Student: The target is a molybdenum cofactor carrier from Methylobacterium: MRLLVSGGRTYDDVETLEKVLERIDFAHCIDVLIEGGQKRWDKEQKRFIGLDHLAGSWARRRGVPNWSIPADWDRYGKAAGYRRNHQMLHECSPDVLLPFPGGPGTADMTTQCWGVIPIWNWRDFI

The starting design is a 75-residue minibinder: MTIEEYEKEFNELYKEFLEVAKENGKDTYEKLKKLYMKMFKVFYKLIDLGSDNLDEISEMMLYAYNLMREAKEKQ

Structure prediction before any mutation:
């Protein structure tokens, strides 16, 4: 299963995220984890946070193939994240979207997937 | 259509969306969903054209998304 994940740039709940991903991997076998390549340095925690970063880090530690699809902010400015979301859906052929809490970019990813691929609820795996 | 014409269309759809969101009827979710998808199509036209107001428009999209979800949950 190719799993597309999305969520906030400030998402930092490592325990919940990894528990959800491990349960999905056990039940469905994640062949590729796809995420948007965003990360943010958190001075208080002295580590990088954000859903994309945390999920990508999990996949690499677990030996799950990881496709990280960064937005081209330099080229597209404020449109870059939305353009990258479209790219992930139409060029990476994800089987399922798993959205976590986030902002406008996460809502956009969910809306784009609506009626195109199944959208799972992370709460079903905790 | 121009960026300005699409932005006007988006704002008109958003205004209508907010008025429908105040209704608490059995078909409110379906009405909101139709308006949301029209707004989404216009939003992507504005992305393609490079509107300077994408930050504001994206926050309106998020707010509309959340109101639509709340209406679905009340069904």
């Amino acid at each position: 299963m190719r799993l597309l994940v999305s969520g906030g740039r400030t998402y930092d709940d490592v325990e919940t995220l990894e528990k959800v991903l491990e349960r999905i991997d056990f039940a469905h076998c994640i062949d590729v984890l796809i995420e948007g390549g965003q990360k943010r340095w958190d001075k208080e925690q002295k580590r990088f946070i954000g859903l994309d970063h945390l999920a990508g880090s999990w996949a690499r530690r677990r030996g799950v193939p990881n496709w990280s699809i960064p937005a081209d902010w330099d080229r597209y400015g404020k449109a870059a994240g939305y353009r990258r979301n479209h790219q992930m859906l139409h060029e990476c052929s994800p089987d399922v979207l798993l959205p976590f809490p986030g902002g406008p970019g996460t809502a956009d990813m969910t809306t784009q997937c609506w009626g195109v691929i199944p959208i799972w609820n992370w709460r079903d795996f905790i | 259509m121009t960026i300005e014409e699409y932005e006007k269309e988006f704002n008109e759809l958003y205004k209508e969306f907010l008025e429908v969101a105040k209704e608490n009827g059995k078909d409110t979710y379906e009405k909101l969903k139709k308006l949301y998808m029209k707004m989404f199509k216009v939003f992507y036209k504005l992305i393609d054209l490079g509107s300077d107001n994408l930050d504001e428009i994206s926050e309106m999209m998020l707010y509309a998304y959340n109101l639509m979800r709340e209406a679905k949950e009340k069904q």

Where do they meet?

Tutor: Binder helices 2 and 3 lie across a mostly helical target surface, including K78, Y82, R83, D108, T111, Q112 and W114. Every target residue we discuss is numbered 78 or higher, and lower numbers belong to the binder. All structures and binding effects here are computed, not measured.

Student: Each design builds on the best design so far. What does I47→F do? I47, in helix 2, rests against target Y82.

Tutor: The modelled interface deteriorates sharply, and no reliable pose emerges. A rigid ring may be too bulky here.

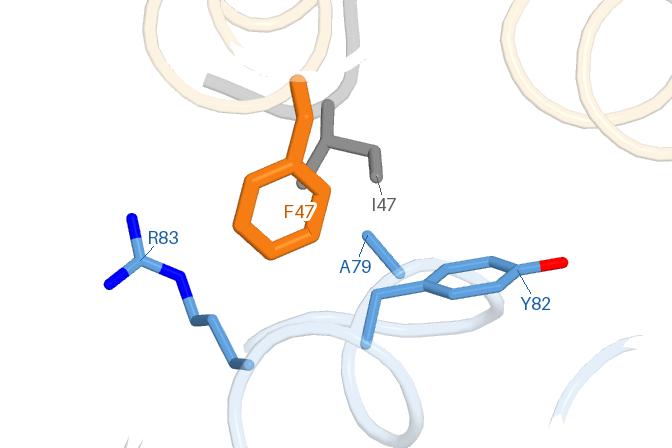
I47→F near target A79, Y82 and R83, with the old side chain gray, the new one orange and target residues blue. Only one of the repeated predictions is pictured each time, with dashes for its possible hydrogen bonds; the description keeps to bonds found in a majority of the models.

Student: And I47→E + D48→E? Besides the I47 contact, D48 grazes R83.

Tutor: The modelled interface deteriorates badly, leaving the binder's placement uncertain. A charge may suit Y82's ring poorly, but either mutation could be responsible.

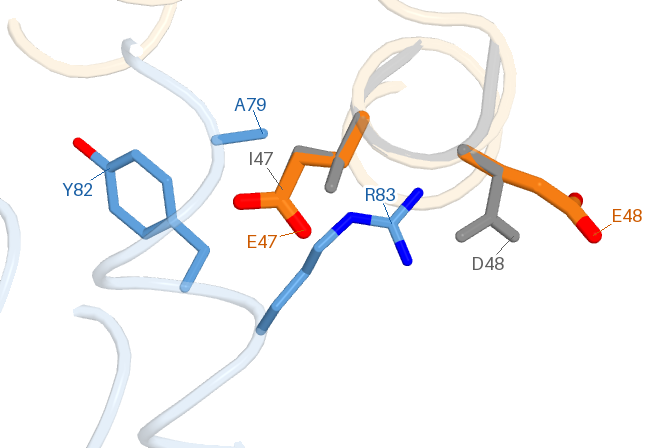
I47→E + D48→E, overlaid on the earlier pose, near target A79, Y82 and R83.

Student: What about Y44→E + D48→N? Y44, in helix 2, lies against D108 and hydrogen-bonds to it, Q112 and the Y82 backbone.

Tutor: The modelled interface improves, and both mutations carry forward. E44 has no consistent partner and N48 still just grazes R83, so the contacts don't explain the gain, and neither mutation can be credited alone.

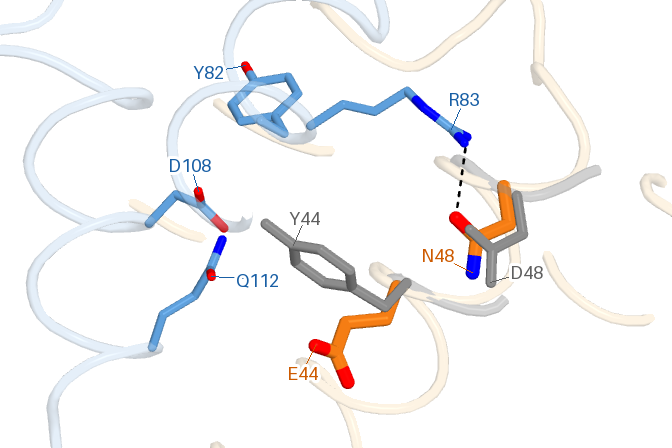
Y44→E + D48→N near target Y82, R83, D108 and Q112.

Student: Y63, in helix 3, has no lasting target contact. What happens with Y63→E?

Tutor: The modelled interface deteriorates greatly, with no dependable pose. Target contacts offer no explanation; perhaps the tyrosine supports the binder's own fold.

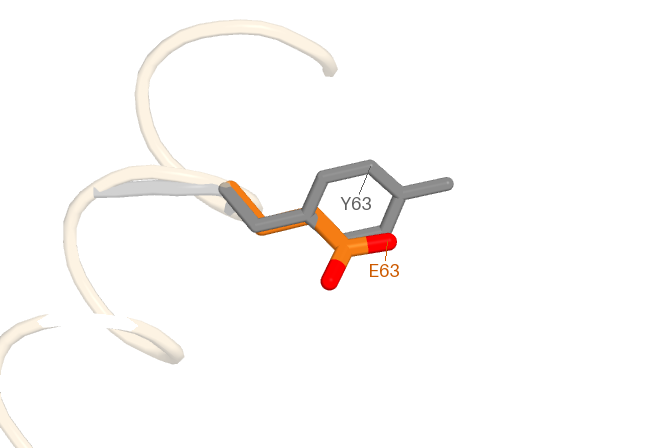
Y63→E, overlaid on the earlier pose, with no target residue close enough to draw.

Student: How about D52→N, in the loop between helices 2 and 3? D52 only brushes K78.

Tutor: Here the modelled interface deteriorates steeply, and the pose becomes uncertain. Asparagine keeps the size but drops the charge, which may help organize the loop or attract K78.

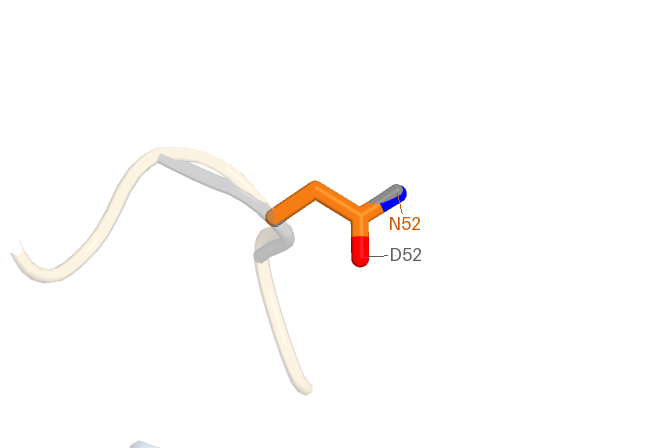
D52→N, overlaid on the earlier pose, with no target residue within drawing range.

Student: E59, in helix 3, leans on P104. What does E59→V give?

Tutor: A large deterioration of the modelled interface. V59 keeps no steady hold on the target, perhaps because it is too short.

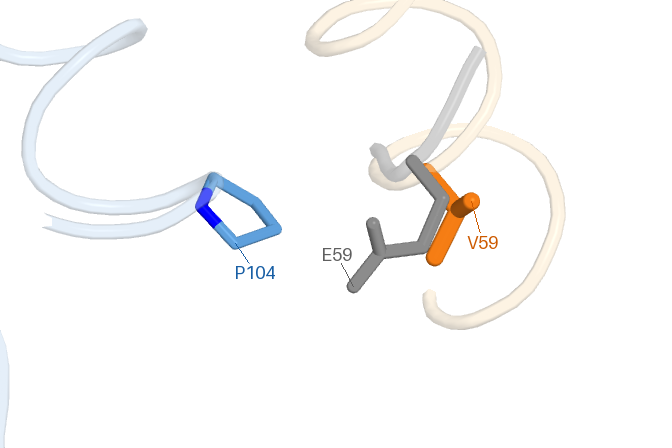
E59→V near target P104.

Student: And L62→V, a turn along, where leucine sits against G103 and P104?

Tutor: The modelled interface deteriorates severely, and the binder finds no convincing position. Valine branches close to the backbone, which may strain the helix or its packing.

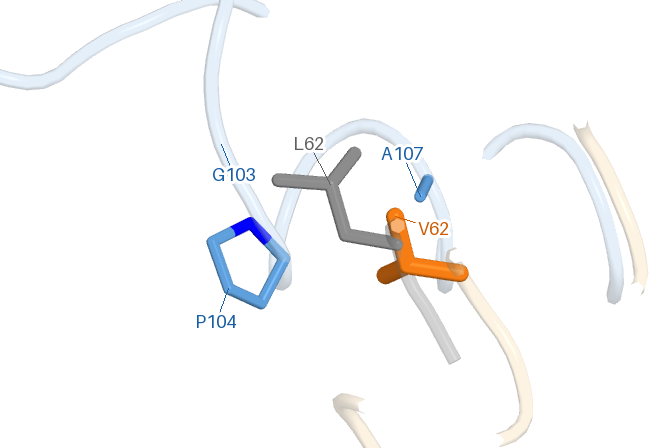
L62→V near target G103, P104 and A107.

Student: What of N48→Y + E59→S? N48 skims R83, while E59 meets P104.

Tutor: The modelled interface deteriorates heavily, without a trustworthy pose. Shortening residue 59 could be enough, as valine suggests, but the bulky tyrosine may contribute.

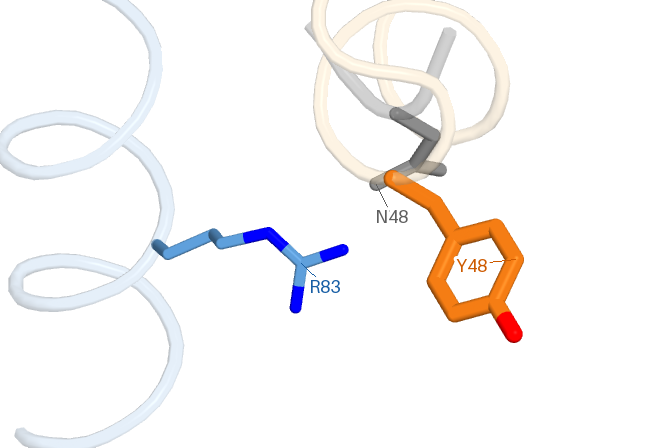
N48→Y near target R83.

Student: Y65, in helix 3, covers A107 and T110. How does Y65→L fare?

Tutor: The modelled interface deteriorates markedly, and no clear pose remains. Leucine probably cannot replace the ring's broad, flat surface.

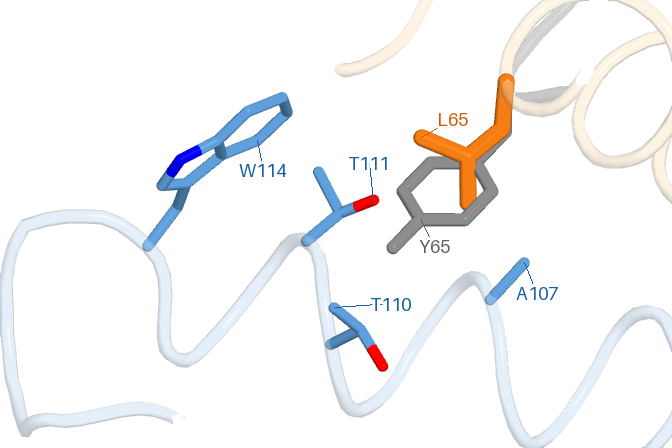
Y65→L, overlaid on the earlier pose, near target A107, T110, T111 and W114.

Student: And S58→A? That helix 3 serine hydrogen-bonds to Y82 and touches P104.

Tutor: The modelled interface improves, so A58 stays. It packs against Y82, and the D52 backbone gains a hydrogen bond to K78. Alanine favors helices, and its methyl group may suit the ring better than a hydroxyl does.

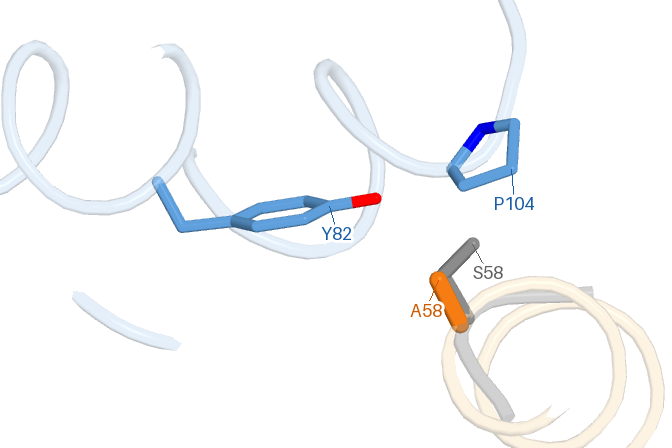
S58→A near target Y82 and P104.

Student: With that backbone bond from D52 to K78 in place, what does D52→A do?

Tutor: The modelled interface deteriorates drastically, and the pose is unresolved. Alanine could make the same backbone bond, so, taken with the asparagine result, this suggests the loop needs the carboxylate.

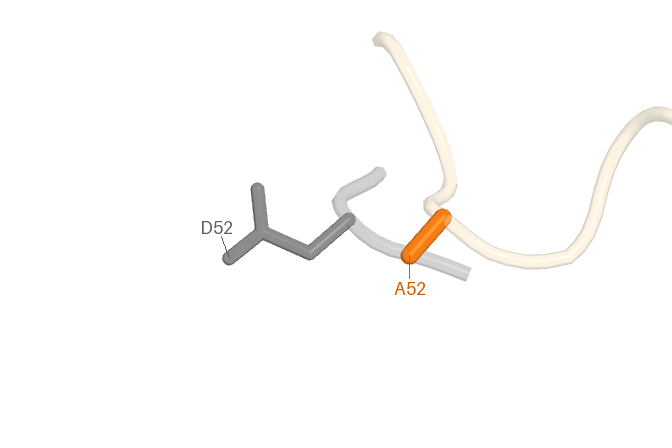
D52→A, with no target residue near enough to show.

Student: F40, in helix 2, presses against T111 and Q112. What about F40→Q?

Tutor: The modelled interface improves, and Q40 is kept. It hydrogen-bonds to the backbone of T111, Q112 and W114. A helix end exposes backbone groups, which an amide can probably satisfy where a phenyl ring cannot.

The pose also shifts. K33 now meets W114 and E44 lies against H86, while M37 loses its packing on W114. Y36 trades its earlier packing and hydrogen bond with T111 for a bond to that residue's backbone.

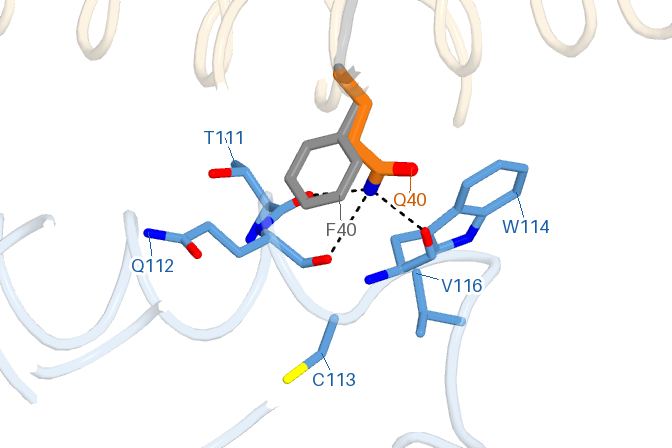
F40→Q, with the old binder overlaid on the new pose, near target T111, Q112, C113, W114 and V116.

Student: In this pose, E44 hydrogen-bonds to H86 and H90, and D55, in helix 3, to Y82. What follows from E44→L + D55→E?

Tutor: The modelled interface deteriorates substantially. L44 touches H86 and Q112 and E55 touches Y82, but those hydrogen bonds vanish, and F43 loses contact with Y82. Packing apparently cannot replace the polar pairings, though the two mutations' shares are unknown.

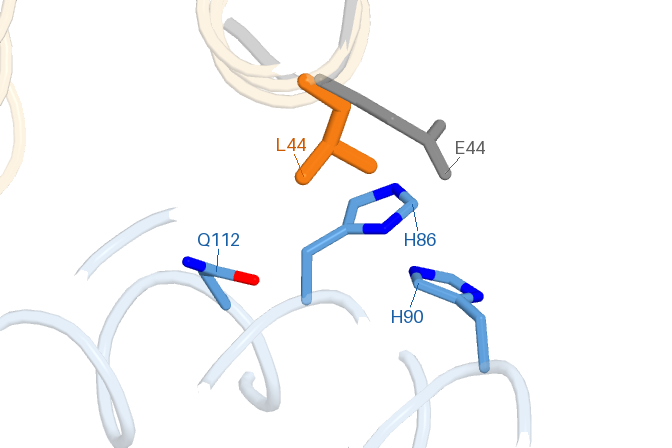
E44→L near target H86, H90 and Q112.

Student: And M61→F + R69→S, both in helix 3? M61 lightly touches T111, as R69 does W114.

Tutor: The modelled interface deteriorates by a wide margin. F61 packs against T111, while S69 has no stable contact. The ring might crowd the site, or the arginine might be missed; the pair doesn't tell us which.

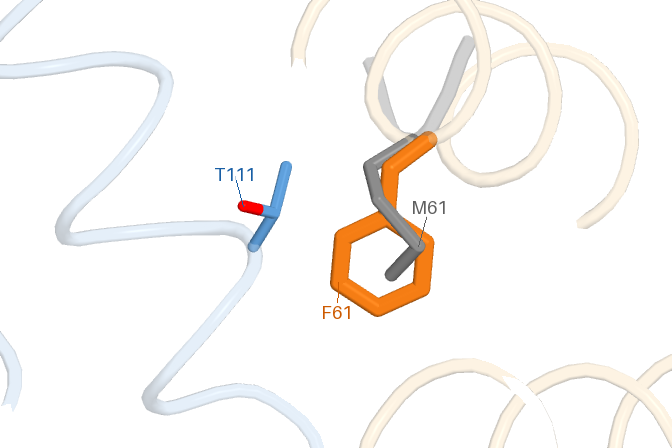
M61→F near target T111.

Student: M37, in helix 2, now just brushes W114 and G115. What about M37→V?

Tutor: The modelled interface is essentially unchanged, and M37 stays. Valine still grazes W114, so there was probably little to lose.

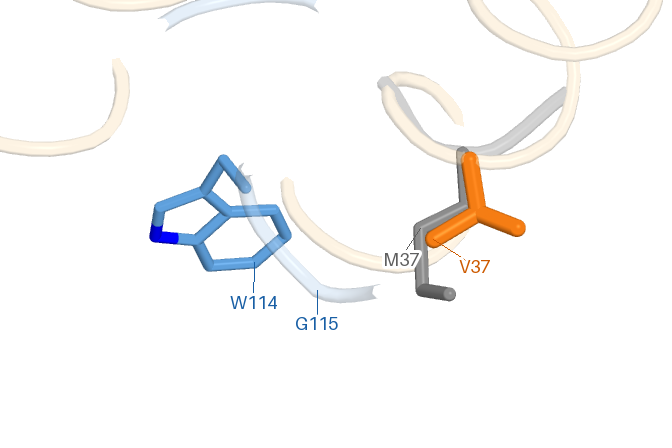
M37→V near target W114 and G115.

Student: L62 now rests on A107 and T111. What does L62→A do?

Tutor: The modelled interface holds about level, and L62 is retained. Alanine only skims those residues, and F43 loses its Y82 contact. Bulk seems dispensable here, so valine's problem may have been branching, although it was tried in the earlier pose.

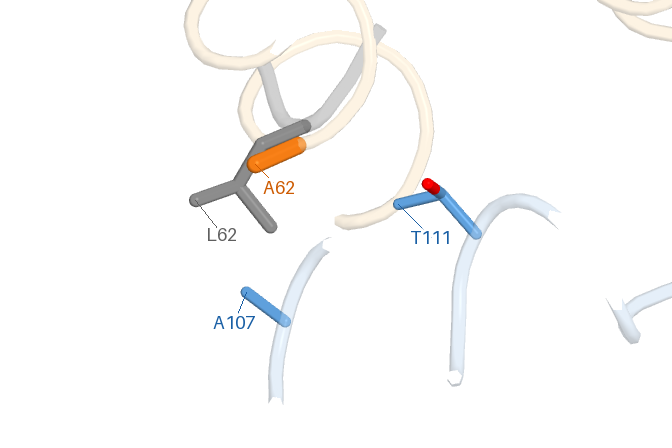
L62→A near target A107 and T111.

Student: And N48→L? The N48 backbone currently hydrogen-bonds to R83.

Tutor: The modelled interface improves, and L48 is adopted. It keeps that bond and adds packing against H86, while M37 settles against G115. Leucine likely offers the histidine ring a nonpolar surface that asparagine lacks.

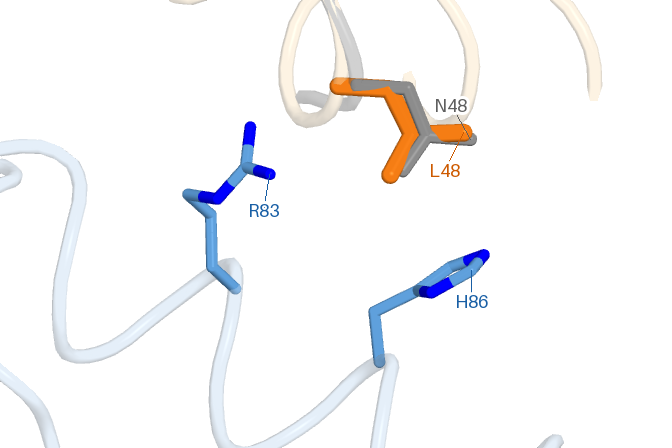
N48→L near target R83 and H86.

Student: Which design is best overall?

Tutor: That one, carrying F40→Q + Y44→E + D48→L + S58→A. Its modelled interface is confidently predicted and greatly improved over the start: MTIEEYEKEFNELYKEFLEVAKENGKDTYEKLKKLYMKMQKVFEKLILLGSDNLDEIAEMMLYAYNLMREAKEKQ

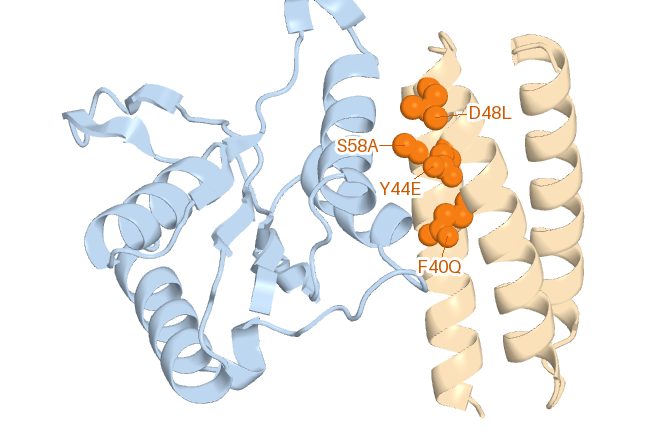
The final complex, with the target pale blue, the binder pale orange and side chains that differ from the start as orange spheres.

Student: So what does this target want from a binder?

Tutor: The predictions favor nonpolar packing around Y82 and W114, with a few well-placed polar groups. Y82 is surrounded by F43, I47, L54 and a small A58, with D55 supplying a hydrogen bond. W114 is covered by K33, Y36, M37, M68 and Y65, whose aromatic ring also spans T110 and T111. Position 40 favors an amide for the backbone at T111, Q112 and W114. At H86, the favored arrangement is a hydrogen-bonding glutamate at 44 beside leucine at 48.

The predictions argue against a ring at 47, valine at 59 or 62, leucine at 65, and losing the aspartate at 52 or swapping Y63 for glutamate, however slight those last two residues' target contacts appear. Charge at 47 and removal of the hydrogen bonds at 44 and 55 also look risky, though these appear only in paired mutations.